# Reading an antibody interface with a bacterial HicB-like antitoxin

The starting design is an antibody Fv modelled against a bacterial HicB-like antitoxin domain protein. Its heavy chain lies along a glutamate-rich helix, while its light chain mostly covers the neighbouring strands.

Starting design: VH: QVQLVQSGAEVKKPGASVKVSCKASGYTLTSAPMNWMRQAPGQGLEWMGWISLASGTTKYADKFQGRVTFTLDTSISTAYMELSRLRSDDTAVYYCARFSLFRPNNQYWGQGTLVTVSS VL: DVVMTQSPLSLPVTLGQPASISCRSSQSFNEFLAKALIHWYLQKPGQSPQLLIYKLSKRKSGVPDRFSGSGSGTDFTLKISRVEAEDVGVYYCMQSLNVQLTFGQGTKLEIK

Target: MKSTNTILHYYAIFDPALEGGYNVVFPSFPGCVTFGRTFEEAKIKAREVLELWIEELLQEGQDVPLYFHHPIVDEIEIKSPQKINDRLCVR

All structures and effects on binding here are computed judgements of the interface, not measurements. Numbering runs sequentially along each chain.

Heavy-chain Leu101 and Phe102 meet the target's hydrophobic Leu52, Trp53 and Leu57, while heavy-chain Ser52 and Ser100 hydrogen-bond to target Glu55 and Glu56. Light-chain Leu33, Leu37 and Leu97 cover the target strand from Val33 to Phe35. Each design is built from and compared with the template, the best design so far.

## Design 1

What do heavy-chain Ala54→Asp and light-chain Gln27→Tyr do?

Result: Predicted binding is much weaker, so the template stays. Ala54 lay against target Glu55 and Gln59, and Gln27 against target Phe35. The variant cannot be placed reliably, so repulsion between the new aspartate and target Glu55 is only a plausible explanation.

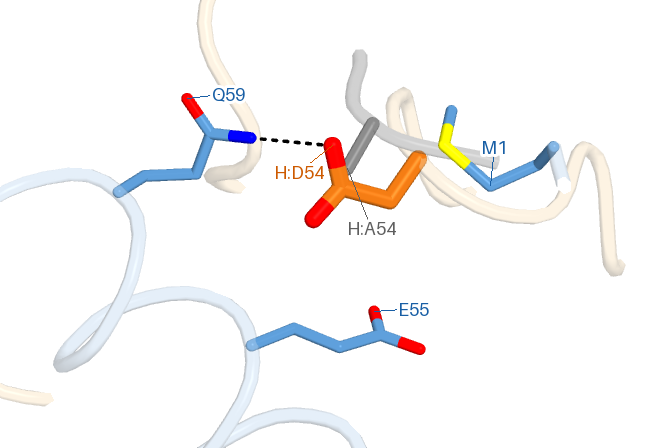
Heavy-chain Ala54→Asp near target Glu55 and Gln59, with the old side chain gray, the new one orange and target residues blue. Each close-up shows one of several predicted models, with close polar atoms joined by dashes; the discussion ignores those that don't recur across predictions.

## Design 2

How do heavy-chain Ser100→Asp and light-chain Phe32→Tyr fare?

Result: The modelled interface deteriorates, and neither is kept. Ser100 hydrogen-bonded to target Glu56, and Phe32 touched target Val25. The new arrangement is uncertain, but aspartate would put negative charge where a hydroxyl partnered an acid.

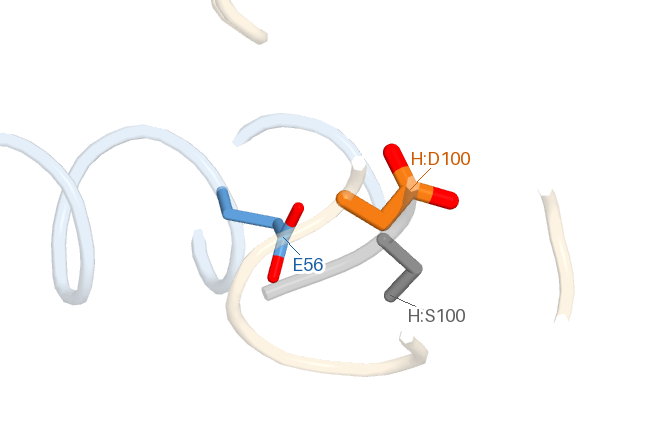
Heavy-chain Ser100→Asp beside target Glu56.

## Design 3

What follows from heavy-chain Phe102→Val and light-chain Phe32→Ile?

Result: Predicted binding is much stronger, and this becomes the template. Val102 gives up target Glu60 and Gln62 but keeps Trp53, Glu56 and Leu57, adding a backbone hydrogen bond to Glu56. Ile32 only grazes target Val25 and Val33, where phenylalanine rested on Val25. Light-chain Ala36 now meets target Val33, while heavy-chain Lys59 loses its salt bridge to target Glu48. Smaller side chains may let the loops settle better, though neither substitution can be credited alone.

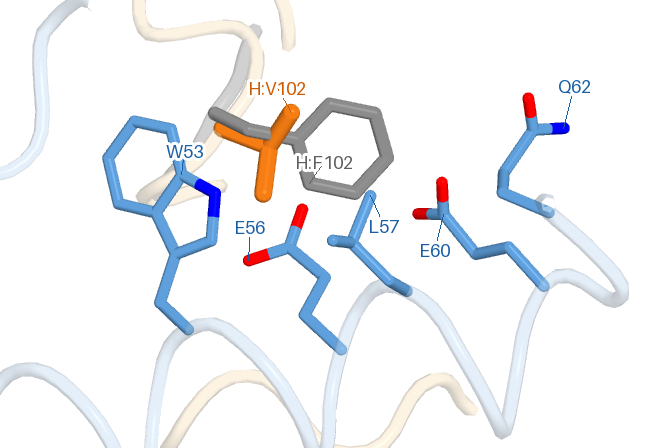
Heavy-chain Phe102→Val among target Trp53, Glu56 and Leu57.

## Design 4

What happens with heavy-chain Ser31→Asn and Arg103→Gly?

Result: By the model, this design is far less likely to bind, and it is dropped. Position 31 trades target Gln59 for Met1. Arg103 formed a salt bridge with target Glu60, whereas glycine merely brushes Glu56. Losing that charge pair, and perhaps loop rigidity, may outweigh new hydrogen bonds to target Gln59 and a restored bridge to Glu48.

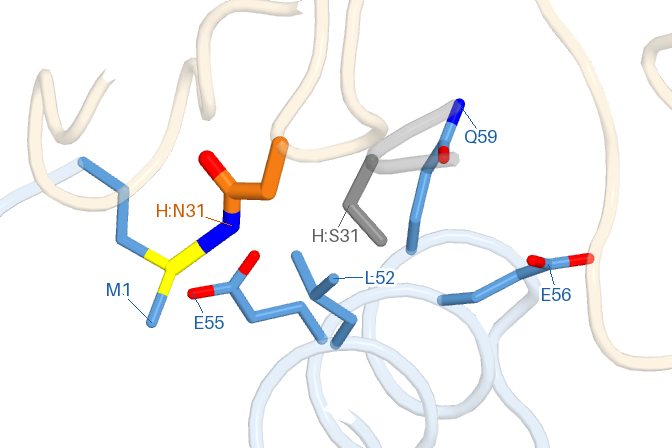
Heavy-chain Ser31→Asn with target Met1 and Gln59.

## Design 5

How does the interface respond to heavy-chain Ser52→His and Val102→Met?

Result: Predicted binding weakens, leaving the template unchanged. His52 retains the hydrogen bond to target Glu55, and Met102 keeps valine's partners. Heavy-chain Trp50 loses target Leu52, possibly displaced by the added bulk, but the contacts explain little.

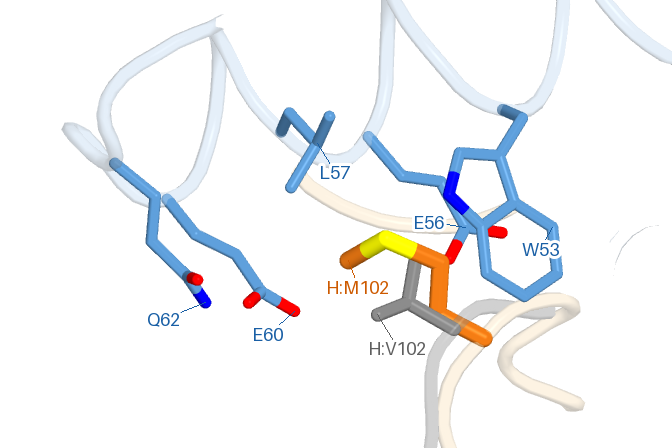
Heavy-chain Val102→Met beside target Trp53, Glu56 and Leu57.

## Design 6

What is the effect of heavy-chain Ser100→His and Leu101→Tyr?

Result: The modelled interface deteriorates sharply, and both are discarded. The hydrogen bond from position 100 moves from target Glu56 to Glu60. Tyr101 keeps target Trp53 but exchanges Leu52 for Val49. The two rings may shift a loop that fitted the helix with smaller residues.

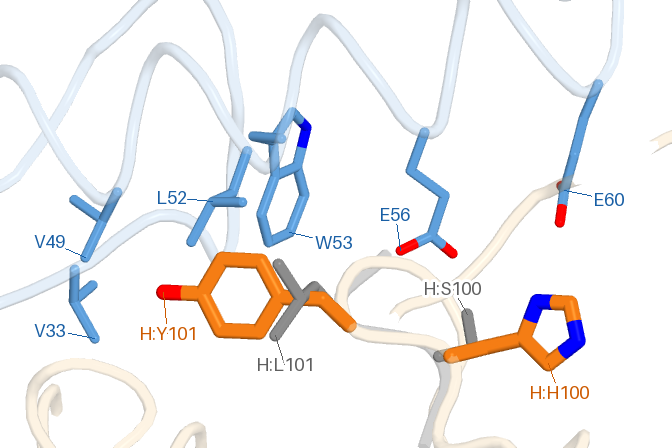
Heavy-chain Ser100→His and Leu101→Tyr with target Val49, Leu52, Trp53, Glu56 and Glu60.

## Design 7

Where do light-chain Gln27→Ile and Ile32→Val lead?

Result: The design is less likely to bind, by the model, and is set aside. Ile27 loses glutamine's contact with target Phe35, while position 32 still skims target Val25 and Val33. The branched isoleucine may lack the reach to meet the aromatic ring.

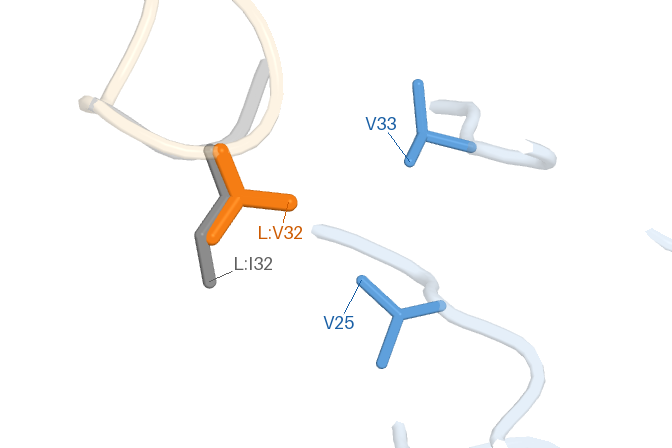
Light-chain Ile32→Val near target Val25 and Val33.

## Design 8

What comes of heavy-chain Trp50→Ile and light-chain Leu37→Val?

Result: Predicted binding is about the same, so the template stands. Ile50 loses target Leu52, and Val37 loosens its hold on target Val33. Gains elsewhere may compensate: light-chain Leu97 reaches Val33, and heavy-chain Lys59 pairs with target Glu48 again.

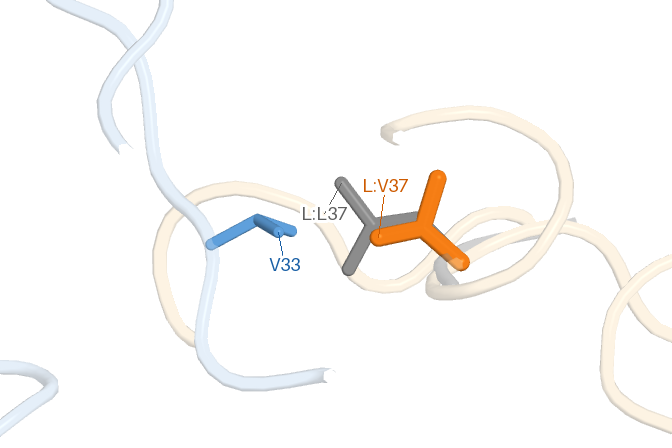
Light-chain Leu37→Val beside target Val33.

## Design 9

How do heavy-chain Thr57→Lys and light-chain Ser28→Thr compare with the template?

Result: The modelled interface improves, and both carry forward as the new template. Thr57 had no stable partner, but lysine forms a salt bridge with target Glu51. Thr28, one methyl larger, rests against target Glu19, which serine hardly reached. Heavy-chain Lys59 regains target Glu48, while light-chain Ala36 leaves target Val33. Better charge matching and closer packing may both contribute.

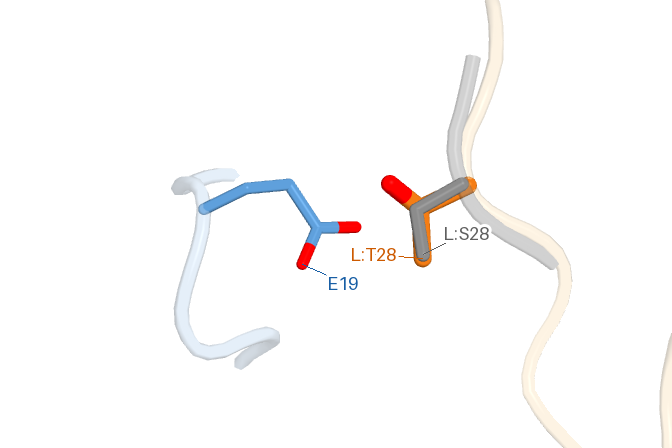
Light-chain Ser28→Thr beside target Glu19.

## Design 10

What do heavy-chain Lys59→Val and light-chain Thr28→Arg change?

Result: Predicted binding holds level, and neither is adopted. Val59 loses both the salt bridge to target Glu48 and the proximity to like-charged target Lys45. Arg28 adds a salt bridge to the existing contact with target Glu19, so gains and losses may cancel.

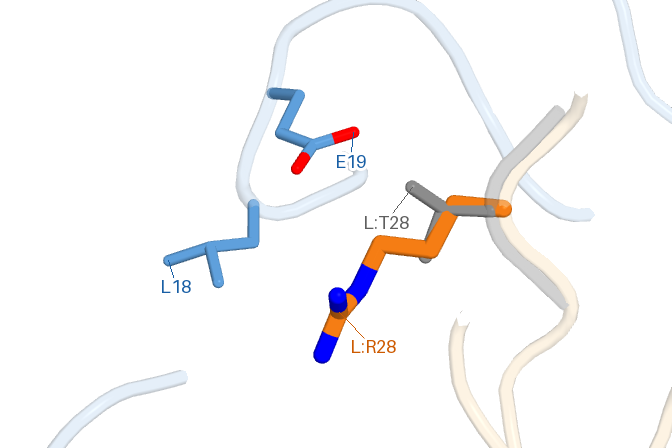
Light-chain Thr28→Arg near target Leu18 and Glu19.

## Design 11

How does the design fare with heavy-chain Val102→Asn and light-chain Asn98→Thr?

Result: Binding is predicted to be far weaker, and the template remains. Asn102 keeps valine's partners and adds a hydrogen bond to target Glu56, but a polar amide beside target Trp53 and Leu57 may be costly. Thr98 loses the hydrogen bond to target Thr34 and contact with Lys45, and light-chain Val99 leaves target Leu52. Either substitution could be responsible.

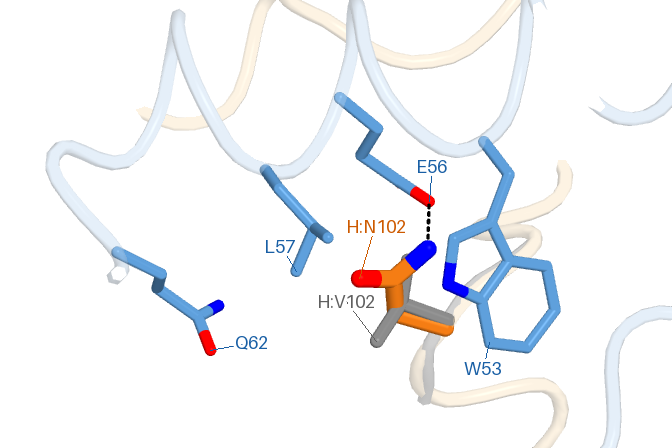
Heavy-chain Val102→Asn among target Trp53, Glu56 and Leu57.

## Design 12

What follows from heavy-chain Leu101→Asp and light-chain Gln27→Asp?

Result: The modelled interface deteriorates greatly, so both are dropped. Leu101 nestled against target Leu52 and Trp53 with a backbone hydrogen bond to Glu56, whereas aspartate only grazes the last two. Asp27 loses target Phe35. Negative charge probably suits neither the hydrophobic patch nor its acidic rim.

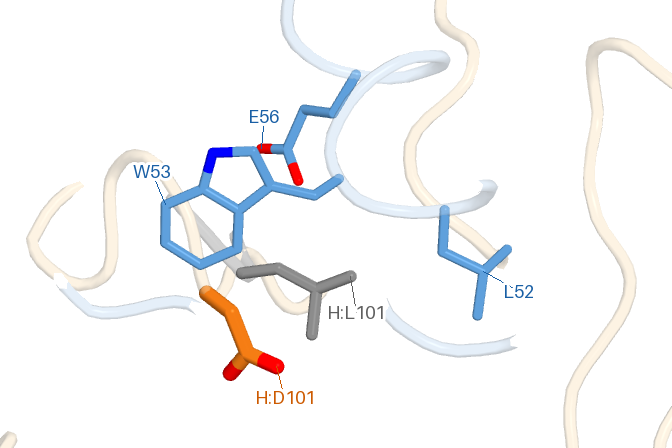
Heavy-chain Leu101→Asp with target Leu52, Trp53 and Glu56.

## Design 13

What happens with heavy-chain Ser31→Arg and light-chain Leu97→Asp?

Result: Predicted binding is weaker, and neither is retained. Arg31 exchanges contact with target Gln59 for a salt bridge to Glu60. Asp97 stays against target Thr34 and Phe35 and pairs with Lys45, but light-chain Asn98 loses its hydrogen bond to Thr34. The new salt bridges may not repay the cost of stripping water from charged groups.

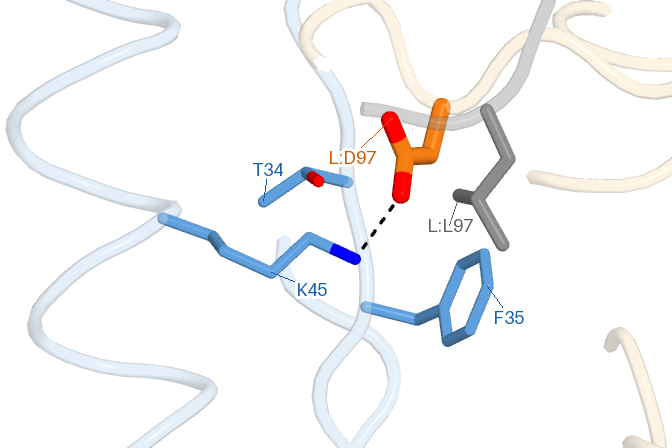
Light-chain Leu97→Asp with target Thr34, Phe35 and Lys45.

## Design 14

What is the effect of heavy-chain Ala32→Gly and light-chain Val99→Leu?

Result: By the model, binding is about equally likely, and the template stays. Position 32 remains in faint contact with target Glu56. Leu99 keeps target Leu52 and extends to Glu48 and Val49, without evident benefit.

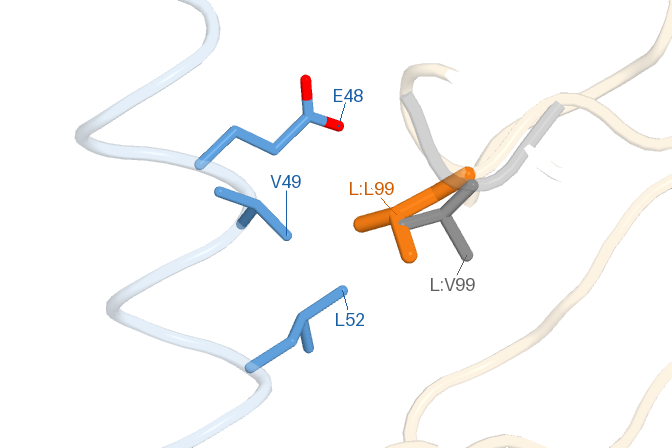
Light-chain Val99→Leu beside target Glu48, Val49 and Leu52.

## Design 15

Where do light-chain Leu33→Gln and Asn98→His lead?

Result: The modelled interface deteriorates, and both are left behind. Leu33 lay against target Asn23 and Val33, whereas glutamine only hydrogen-bonds to Asn23. His98 preserves target Thr34 and Lys45 and adds Phe35. Lost hydrophobic cover on Val33 may matter, as may light-chain Thr28 parting from target Glu19.

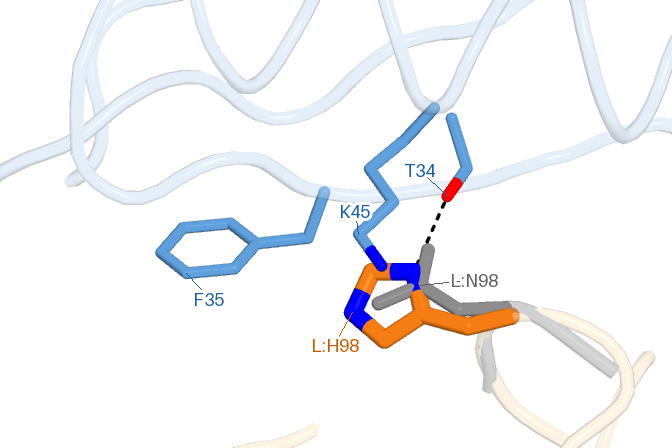
Light-chain Asn98→His with target Thr34, Phe35 and Lys45.

## Design 16

What comes of heavy-chain Trp50→Ile and light-chain Leu37→Phe?

Result: Predicted binding is much weaker, and the template holds. Ile50 again loses target Leu52, while Phe37, like leucine, meets target Val33. Design 8 tolerated Ile50, which suggests the phenyl ring is too bulky, although that design had a different template and the contacts show no clear cause.

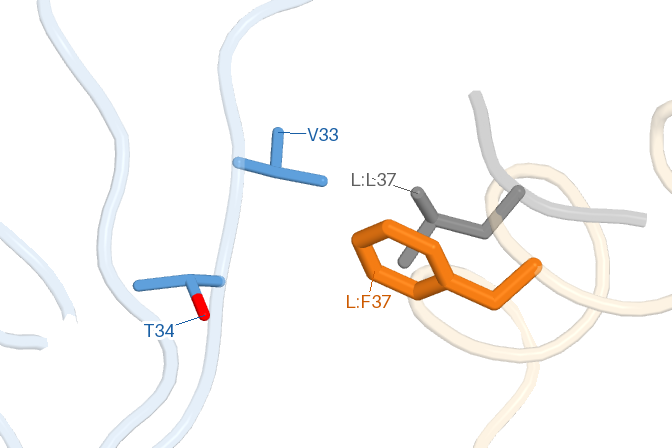
Light-chain Leu37→Phe near target Val33 and Thr34.

## Design 17

How do heavy-chain Ala32→Gly and Pro33→Leu fare?

Result: This design is more likely to bind, by the model, and becomes the template. Gly32 still skims target Glu56, and Leu33 brushes target Leu52, where proline had no lasting contact. Heavy-chain Thr30 gains target Gln59 and heavy-chain Arg98 pairs with target Glu60, though heavy-chain Val102 loses its backbone hydrogen bond. A more flexible loop may help surrounding residues engage.

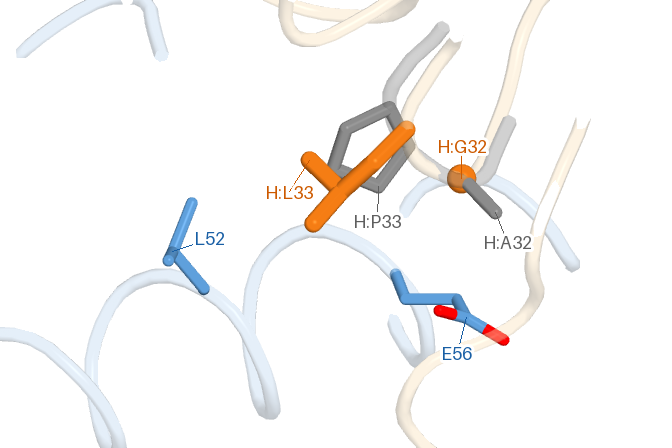
Heavy-chain Ala32→Gly and Pro33→Leu near target Leu52 and Glu56.

## What this target wants

Design 17 is the best overall, with a confidently modelled interface and much stronger predicted binding than the start. It carries heavy-chain Ala32→Gly, Pro33→Leu, Thr57→Lys and Phe102→Val, plus light-chain Ser28→Thr and Phe32→Ile.

Its sequence: VH: QVQLVQSGAEVKKPGASVKVSCKASGYTLTSGLMNWMRQAPGQGLEWMGWISLASGKTKYADKFQGRVTFTLDTSISTAYMELSRLRSDDTAVYYCARFSLVRPNNQYWGQGTLVTVSS VL: DVVMTQSPLSLPVTLGQPASISCRSSQTFNEILAKALIHWYLQKPGQSPQLLIYKLSKRKSGVPDRFSGSGSGTDFTLKISRVEAEDVGVYYCMQSLNVQLTFGQGTKLEIK

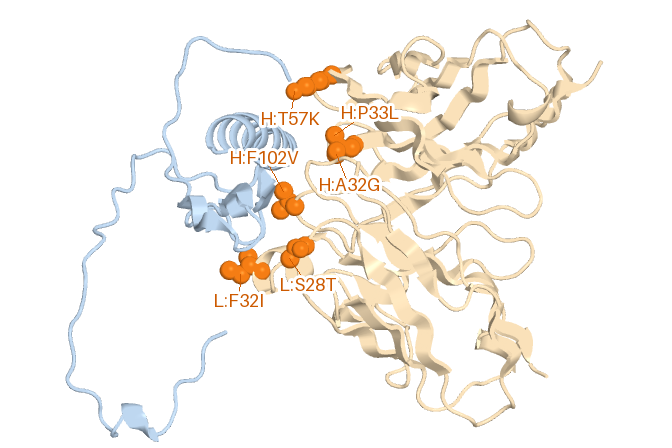
The whole complex, with the target pale blue, the binder pale orange and side chains that differ from the start as orange spheres.

Because substitutions came in pairs, single-position preferences are inferences. At the target's Leu52, Trp53 and Leu57, the predictions favor modest aliphatic residues, heavy-chain Leu101 and Val102. Around them, they favor small hydroxyls at heavy-chain Ser52 and Ser100 for target Glu55 and Glu56, and positive charge at heavy-chain Arg98 and Arg103 for target Glu60.

Along the target's Val33 to Phe35, they favor light-chain leucines at 33, 37 and 97, with light-chain Gln27 against Phe35 and light-chain Asn98 hydrogen-bonding to Thr34. Heavy-chain Trp50 and Lys59 and light-chain Val99 appear more negotiable.

The predictions discourage acids facing the acidic helix, polar replacements at hydrophobic contacts, and extra bulk at heavy-chain positions 100 to 102 or light-chain position 37. An added salt bridge or contact does not by itself ensure stronger predicted binding.